# Mutating a nanobody against a MaoC-like domain-containing protein

The target was a MaoC-like domain-containing protein: MTSYQPRGLHYEDFEIGYSMKTIGRTITETDIVNFAGLSGDFNRIHTDAVYAAKDSFGQRVAHGMLVQSIATGLAVQSGIMEGTVLAFRELTCKFSLPIFIGDTVHVELEVIDKKLFRRLGGGNIVIKYAVMNQDEKAVQRGEWVMLIKSRE

The starting nanobody, numbered sequentially along its chain, was: EVQLLESGGGEVQPGGSLRLSCAASGFTIGNYNSSWYRQAPGKQREWVSVIFDDGFTLYAESVKGRFTISRDNAKNTLYLQMSSLRAEDTAVYYCTSIVHLGPSLGDYREYWGQGTLVTVKP

Predicted structure:
């Protein structure tokens, strides 16, 4: 019998230049409705199909923060941070393309820097990420700084 | 008028190299994200690589380590340096750019070149 072993990489395992691509996830109307309810962001471009049809987007658009939240979830689902994330410390994001209902996103990421903080039991891993749509066009990009557990 | 014009395609032996160029006119290529795609006969178009406006690059797994995307802003030209070419790299190669026409993220155009053929033969 084999016990479950968490898949997460430790600080030492994240070499500069490490890269990976997540699985995809389709953004649904339900995702947008739930995020509006959770966040309180009921801006009409997300929630009012009649209004959005007249807007420059032409249809309801996903919240930028919903897509960012799903992106971090995809990275977690890959297992690289399973059981080893101490904190999500910093986030930057440039928004470049909209995501509509039915679009599919995945994340491509690369470790570009790291710094150990022994007092914290881990170190910062600086991850440059891009959220890509089904056509491999970047819709968001930026950096995540994750405090990752050290093996010691 | 916005145009993208690919060149540099041709016939090459396996293991060989080619450099594709994509000359942009009507916009400044360095201000936007630009990509290469390819389409082999009878197959769906597949993404090859992207270079972002800040110079960061990403590659499809099938070409990582063999292909290098770059651009020359002075010449307003995107490049794809291909090395260690294989038969499965045979395709028509297209360059694209996403050009924003205003401040709204919905106000953009995707421009495509007409393509350049790369054939890898023994």
């Amino acid at each position: 019998m084999t016990s479950y072993q968490p898949r997460g990489l430790h600080y030492e395992d994240f070499e500069i230049g490490y890269s990976m691509k997540t699985i995809g996830r389709t953004i649904t109307e339900t995702d947008i409705v739930n995020f509006a309810g959770l966040s309180g962001d009921f801006n009409r471009i997300h929630t009012d199909a009649v209004y959005a049809a007249k807007d420059s987007f032409g249809q309801r658009v996903a919240h930028g923060m919903l897509v960012q939240s799903i992106a971090t979830g995809l990275a977690v689902q890959s297992g690289i941070m399973e059981g080893t994330v101490l904190a999500f410390r910093e986030l930057t994001c440039k928004f470049s393309l909209p995501i509509f209902i039915g679009d599919t996103v995945h994340v491509e990421l690369e470790v570009i820097d790291k710094k150990l903080f022994r007092r914290l039991g881990g170190g910062n891993i600086v991850i440059k990420y891009a959220v890509m749509n089904q056509d491999e066009k970047a819709v968001q990009r930026g950096e995540w700084v994750m405090l990752i557990k050290s093996r010691e | 008028e916005v145009q993208l014009l690919e060149s540099g395609g041709g016939e090459v032996q396996p293991g060989g190299s080619l450099r594709l160029s994509c000359a942009a006119s009507g916009f400044t290529i360095g201000n936007y994200n630009s990509s290469w795609y390819r389409q082999a006969p009878g197959k769906q178009r597949e993404w090859v690589s992207v270079i972002f406006d800040d110079g960061f690059t990403l590659y499809a797994e099938s070409v990582k380590g063999r292909f290098t995307i770059s651009r020359d802003n002075a010449k307003n030209t995107l490049y794809l340096q291909m090395s260690s070419l294989r038969a499965e790299d045979t395709a028509v190669y297209y360059c694209t750019s996403i050009v924003h026409l205003g401040p709204s993220l919905g106000d953009y155009r995707e421009y495509w070149g007409q393509g350049t053929l790369v054939t890898v033969k023994p």

Every structure and binding outcome here came from computation rather than experiment.

1. Asn33Gln and Tyr59Trp together gave a far better predicted binder than the starting sequence. In CDR1, Asn33 had only grazed the target's Ser96 and Arg141, whereas the longer glutamine lay against target Ala138 and hydrogen-bonded to its backbone. Position 59 in CDR2 brushed target Glu108 both before and after. The new hydrogen bond was a plausible contributor, but neither mutation was tested alone. Both entered the parent sequence, the best design so far.

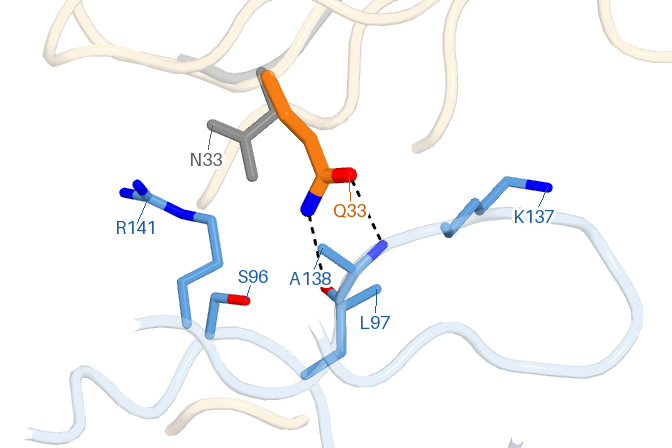
Asn33Gln near target Ser96, Ala138 and Arg141, with the old side chain gray, the new one orange and target residues blue. The close-ups each come from a single predicted structure, whose polar contacts are dashed; the description keeps to bonds found in a majority of the models.

2. Leu58Tyr was predicted to make the nanobody stick much less tightly. This CDR2 leucine had rested against target Glu108 and Met132. Tyrosine traded Met132 for Ala130 and hydrogen-bonded to the Glu108 backbone, but the binder's Asp54 lost its salt bridge to target Lys128, and its Phe56 left target Glu110. Accommodating the larger side chain may have unsettled the loop, and leucine stayed.

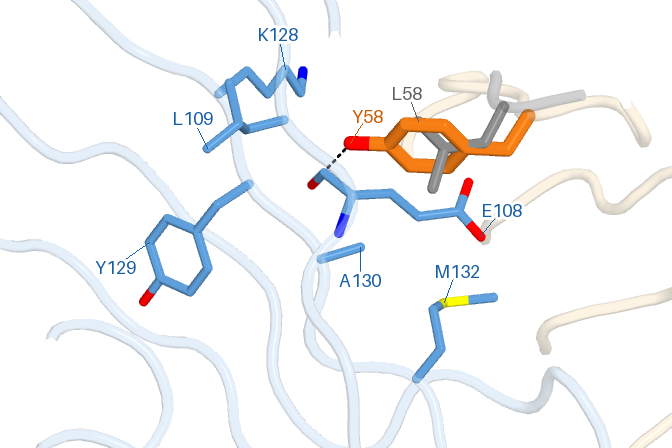
Leu58Tyr beside target Glu108, Lys128, Ala130 and Met132.

3. With Phe52Trp, the modelled interaction was strongly disfavoured. Tryptophan kept this CDR2 position's contacts with target Ala130, Ala138 and Arg141 and added a hydrogen bond to Ser96, while the binder's framework also gained contacts. However, the same Asp54 and Phe56 contacts disappeared, along with binder Gln33's packing against Ala138. The larger ring probably crowded its neighbours, and it was not kept.

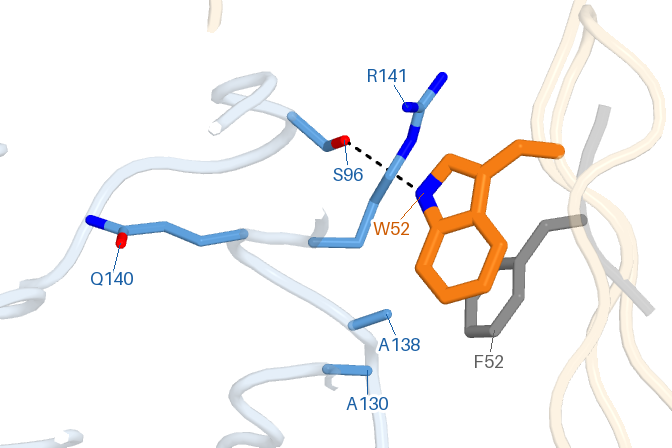
Phe52Trp among target Ser96, Ala130, Ala138 and Arg141.

4. The variant combining Phe52Ile and Leu58Phe was predicted to be about as good a binder as the parent sequence. Isoleucine gave up target Ala130, while Phe58 spread across the target's strands, touching Glu108, Leu109 and Lys128 through Ala130. Shrinking one side chain may have balanced enlarging the other. The Asp54 and Phe56 contacts vanished here too, so those losses alone could not explain the previous two outcomes. Neither mutation was carried forward.

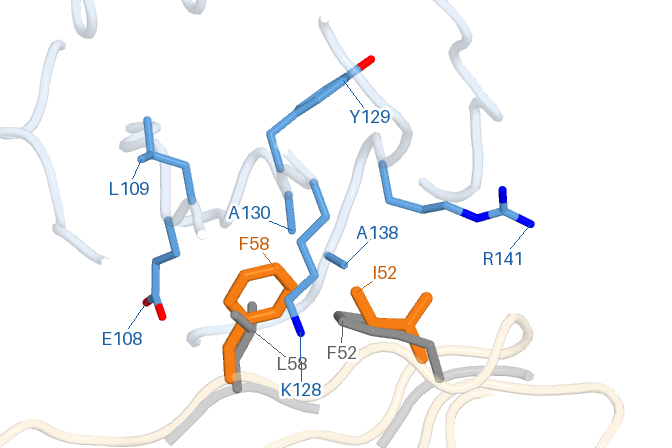
Phe52Ile and Leu58Phe with target Glu108, Lys128, Ala130, Ala138 and Arg141.

5. Tyr108Ile loosened the predicted grip considerably. The CDR3 tyrosine had covered both Leu97 and Pro98 in a target loop, but isoleucine reached only Leu97. Elsewhere, binder Lys64 lost a hydrogen bond to target Ser19. Aromatic rings stack well on proline, which may be why a smaller hydrophobic group was no substitute. Tyrosine remained.

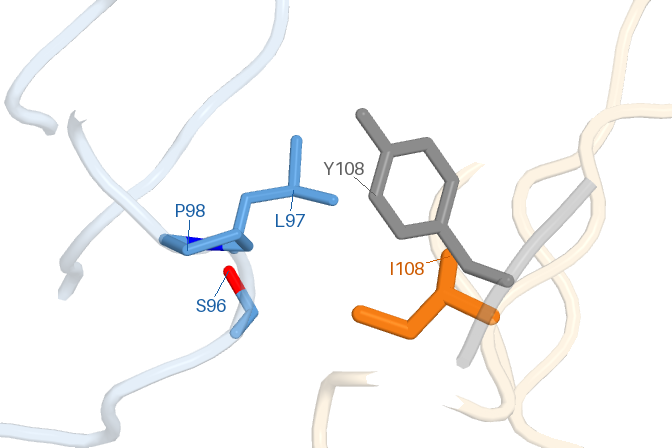
Tyr108Ile next to target Ser96, Leu97 and Pro98.

6. Under Asp54Glu, the computed interaction was disfavoured. Aspartate in CDR2 had formed salt bridges with both Lys128 and Arg141 of the target. Glutamate held only Arg141, and binder Phe56 slipped off target Glu110. Because the charge was unchanged, the extra length probably placed the carboxylate poorly for sharing between two partners. The parent sequence kept aspartate.

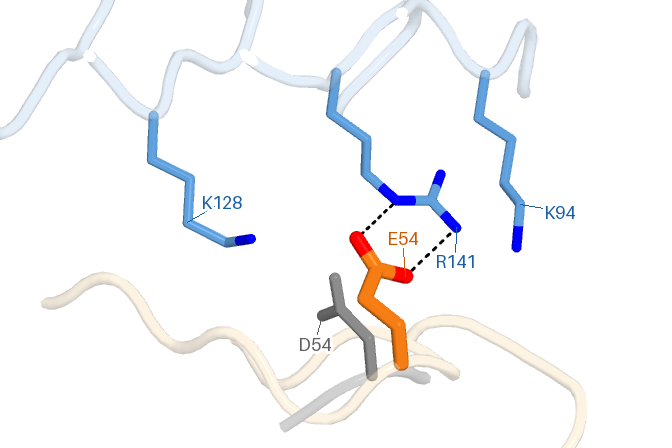
Asp54Glu with target Lys94, Lys128 and Arg141.

7. The Phe56Trp variant was a better predicted binder than the parent sequence. Phenylalanine in CDR2 had leaned on target Glu110 and Lys128. Tryptophan kept both, extended over Tyr129 and Ala130, and hydrogen-bonded to that glutamate. Its broad ring and NH donor apparently suited this partly charged strand surface, outweighing the loss of binder Lys64's bond to target Ser19. The mutation was adopted.

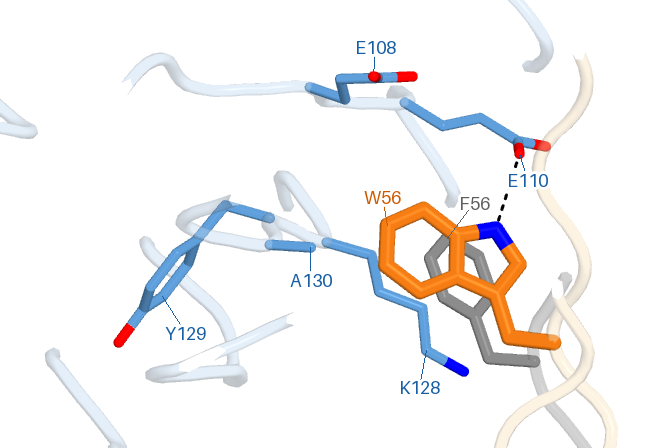
Phe56Trp against target Glu110, Lys128, Tyr129 and Ala130.

8. Ser35Asp was expected to make the nanobody hold on far less tightly. The CDR1 serine had scarcely reached target Lys137, whereas aspartate formed a salt bridge with it, and binder Gln33 shifted its packing from target Ala138 to that lysine. Lys137 already had partners in the binder's Thr96 and Glu110, so another charge may not have repaid the cost of shedding its water. Serine stayed.

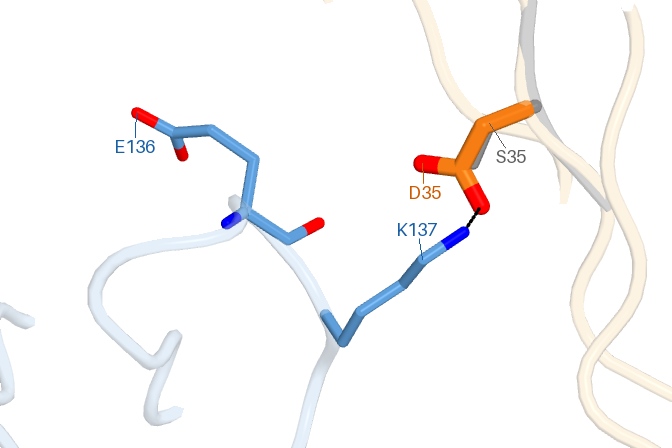
Ser35Asp near target Glu136 and Lys137.

9. With Ser104Met and Glu110Asp, both in the binder's CDR3, the modelled interaction was essentially unaffected. Methionine lost serine's hydrogen bond to target Ser56 and merely skimmed that residue. Aspartate kept the salt bridge to target Lys137 without glutamate's packing, and binder Phe52 gained contact with target Ala130. The mutations could have been individually neutral or could have cancelled out, and the pair was not adopted.

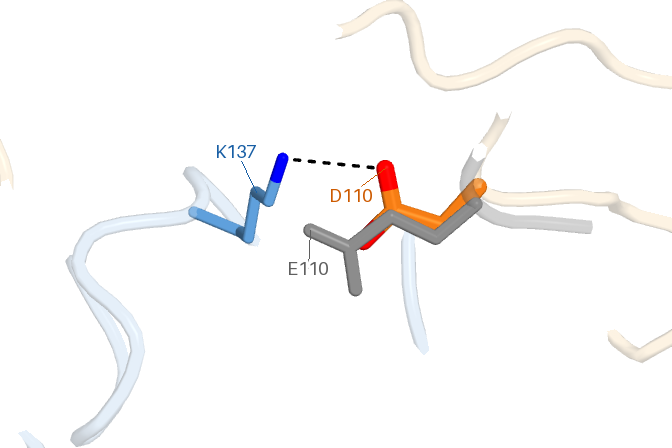
The binder's Glu110Asp beside target Lys137.

10. Gln33Arg produced a far worse predicted binder than the parent sequence. Arginine preserved glutamine's contacts with target Ala138 and added a hydrogen bond to Ser96, but binder Tyr108 came off target Pro98. That loss may have mattered, as may placing a positive charge near the target's Lys137. Glutamine was retained.

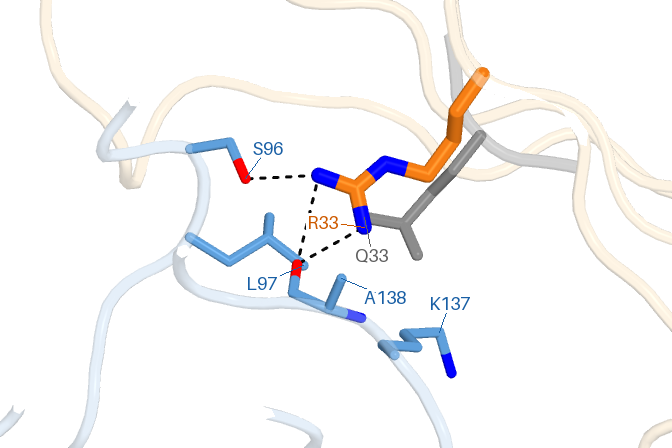
Gln33Arg among target Ser96, Leu97, Lys137 and Ala138.

11. On its own, Glu110Asp made the nanobody stick more tightly in the prediction. Both acids formed a salt bridge with target Lys137, and the shorter one actually lost packing against it, so the contacts did not explain the gain. A less flexible side chain might have been cheaper to hold in place. The result also suggested that Ser104Met had offset a benefit in variant 9. Asp110 joined the parent sequence.

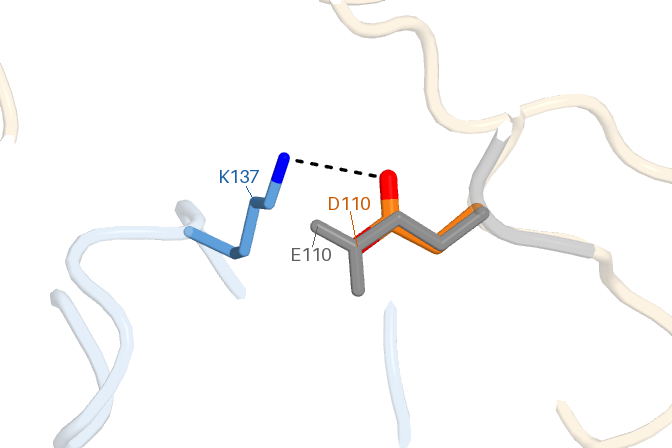
Glu110Asp on the binder, shown with target Lys137.

12. Under Gln33Tyr plus Thr96Trp, the computed interaction was heavily disfavoured. Tyrosine kept the backbone hydrogen bond to target Ala138 but no longer nestled against it. In CDR3, tryptophan replaced threonine's hydrogen bond to target Lys137 with packing, while the binder's Tyr37 and Ile98 stopped pressing on that lysine. The added bulk may have disrupted the lysine's surroundings, although neither mutation could be blamed alone. Both were dropped.

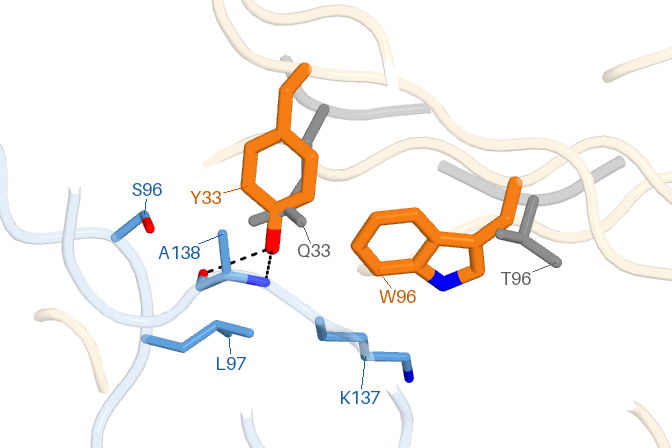
Gln33Tyr and Thr96Trp with target Ser96, Leu97, Lys137 and Ala138.

13. The Asp54Gln variant was predicted to bind far worse than the parent sequence. It could not be placed reliably on the target, so its contacts were unknown. Neutral glutamine could not have reproduced the salt bridges to target Lys128 and Arg141. Together with the milder setback from glutamate, this suggested that both charge and length mattered. Aspartate stayed.

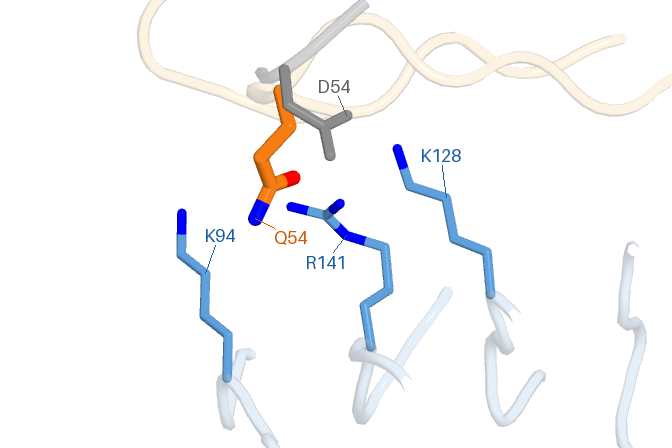
Asp54Gln laid onto the parent's pose, near target Lys94, Lys128 and Arg141.

14. Leu105Arg weakened the nanobody's predicted hold. The CDR3 leucine had sat against target Phe57, Phe95 and Ser96, whereas arginine kept only Phe57. A patch built around two phenylalanines probably suited a compact, oily side chain better than a long, charged one. Leucine was kept.

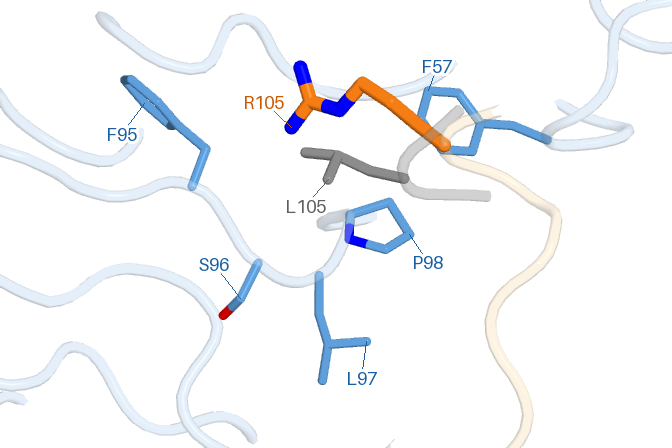
Leu105Arg beside target Phe57, Phe95 and Ser96.

15. With Phe52Lys, the interaction was predicted to be strongly disfavoured, and no dependable bound arrangement emerged. In the parent sequence, phenylalanine lay against target Ala138 and Arg141. Lysine removed a ring that could lie along the arginine and introduced a like charge, a plausible source of repulsion. The mutation was discarded.

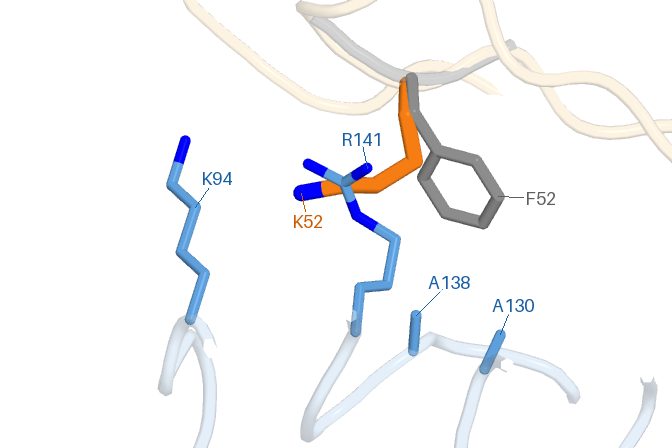
Phe52Lys overlaid on the parent's pose, with target Lys94, Ala130, Ala138 and Arg141.

16. Trp56Glu with Leu58Met gave a much poorer predicted binder, whose position on the target was uncertain. Trp56 had covered target Lys128 through Ala130 and bonded to target Glu110, while Leu58 had touched target Glu108 and Met132. Losing the ring and bringing an acid near those glutamates could both have hurt, but methionine's share could not be separated. Neither mutation was kept.

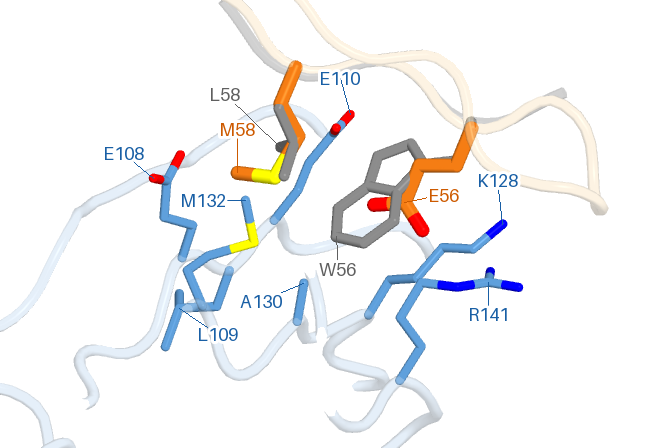
Trp56Glu and Leu58Met laid onto the parent's pose, near target Glu108, Glu110, Lys128 and Met132.

17. Trp56Thr was predicted to make the nanobody stick far less tightly, again without a trustworthy model of the complex. Threonine was probably too small to span target Lys128, Tyr129 and Ala130 while reaching target Glu110. Since it added no charge, the result pointed to the value of the aromatic surface itself. Tryptophan remained.

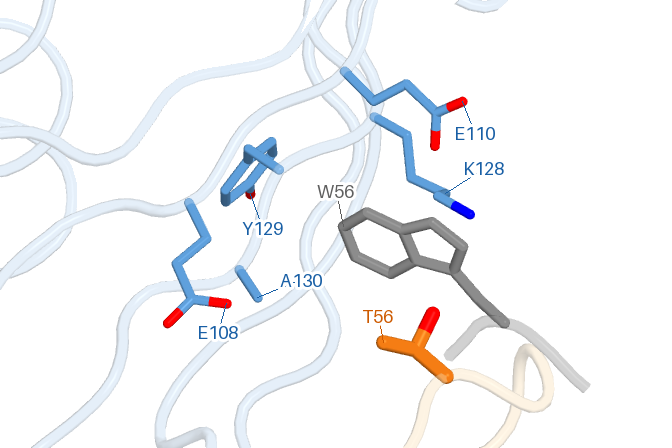
Trp56Thr with target Glu110, Lys128, Tyr129 and Ala130.

The best design was variant 11, carrying Asn33Gln, Phe56Trp, Tyr59Trp and Glu110Asp. It had a confidently modelled interface and was predicted to bind far better than the starting nanobody.

Its sequence was: EVQLLESGGGEVQPGGSLRLSCAASGFTIGNYQSSWYRQAPGKQREWVSVIFDDGWTLWAESVKGRFTISRDNAKNTLYLQMSSLRAEDTAVYYCTSIVHLGPSLGDYRDYWGQGTLVTVKP

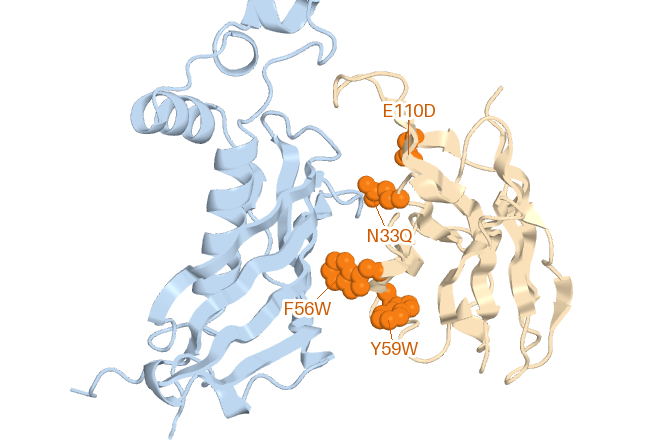
The final complex, with the target pale blue, the binder pale orange and side chains that differ from the start as orange spheres.

Against this target's strands, the predictions favoured a CDR2 combining short acids with well-fitted hydrophobic groups. The binder's Asp53 and Asp54 met the positive cluster of target Lys94, Lys128 and Arg141, and aspartate outperformed both longer replacements at 54. Binder position 56 did best with tryptophan, which offered a broad ring and a hydrogen bond donor. Phe52 and Leu58 worked as a pair, matched only by Ile52 with Phe58.

Along the target's loops, the models favoured binder Gln33 reaching the Ala138 backbone, with the binder's Tyr37, Thr96, Ile98 and a short acid at 110 surrounding target Lys137. They also preferred leucine at binder position 105 against the two phenylalanines, and aromatic Tyr108 over target Leu97 and Pro98.

The changes to avoid, by these predictions, were positive charges at binder positions 33, 52 and 105, an acid at 35, loss of the rings at 56 or 108, and enlarging 52 or 58 alone. Several variants gained a hydrogen bond or salt bridge and still fared far worse, so a new contact had to be weighed against what it disturbed nearby.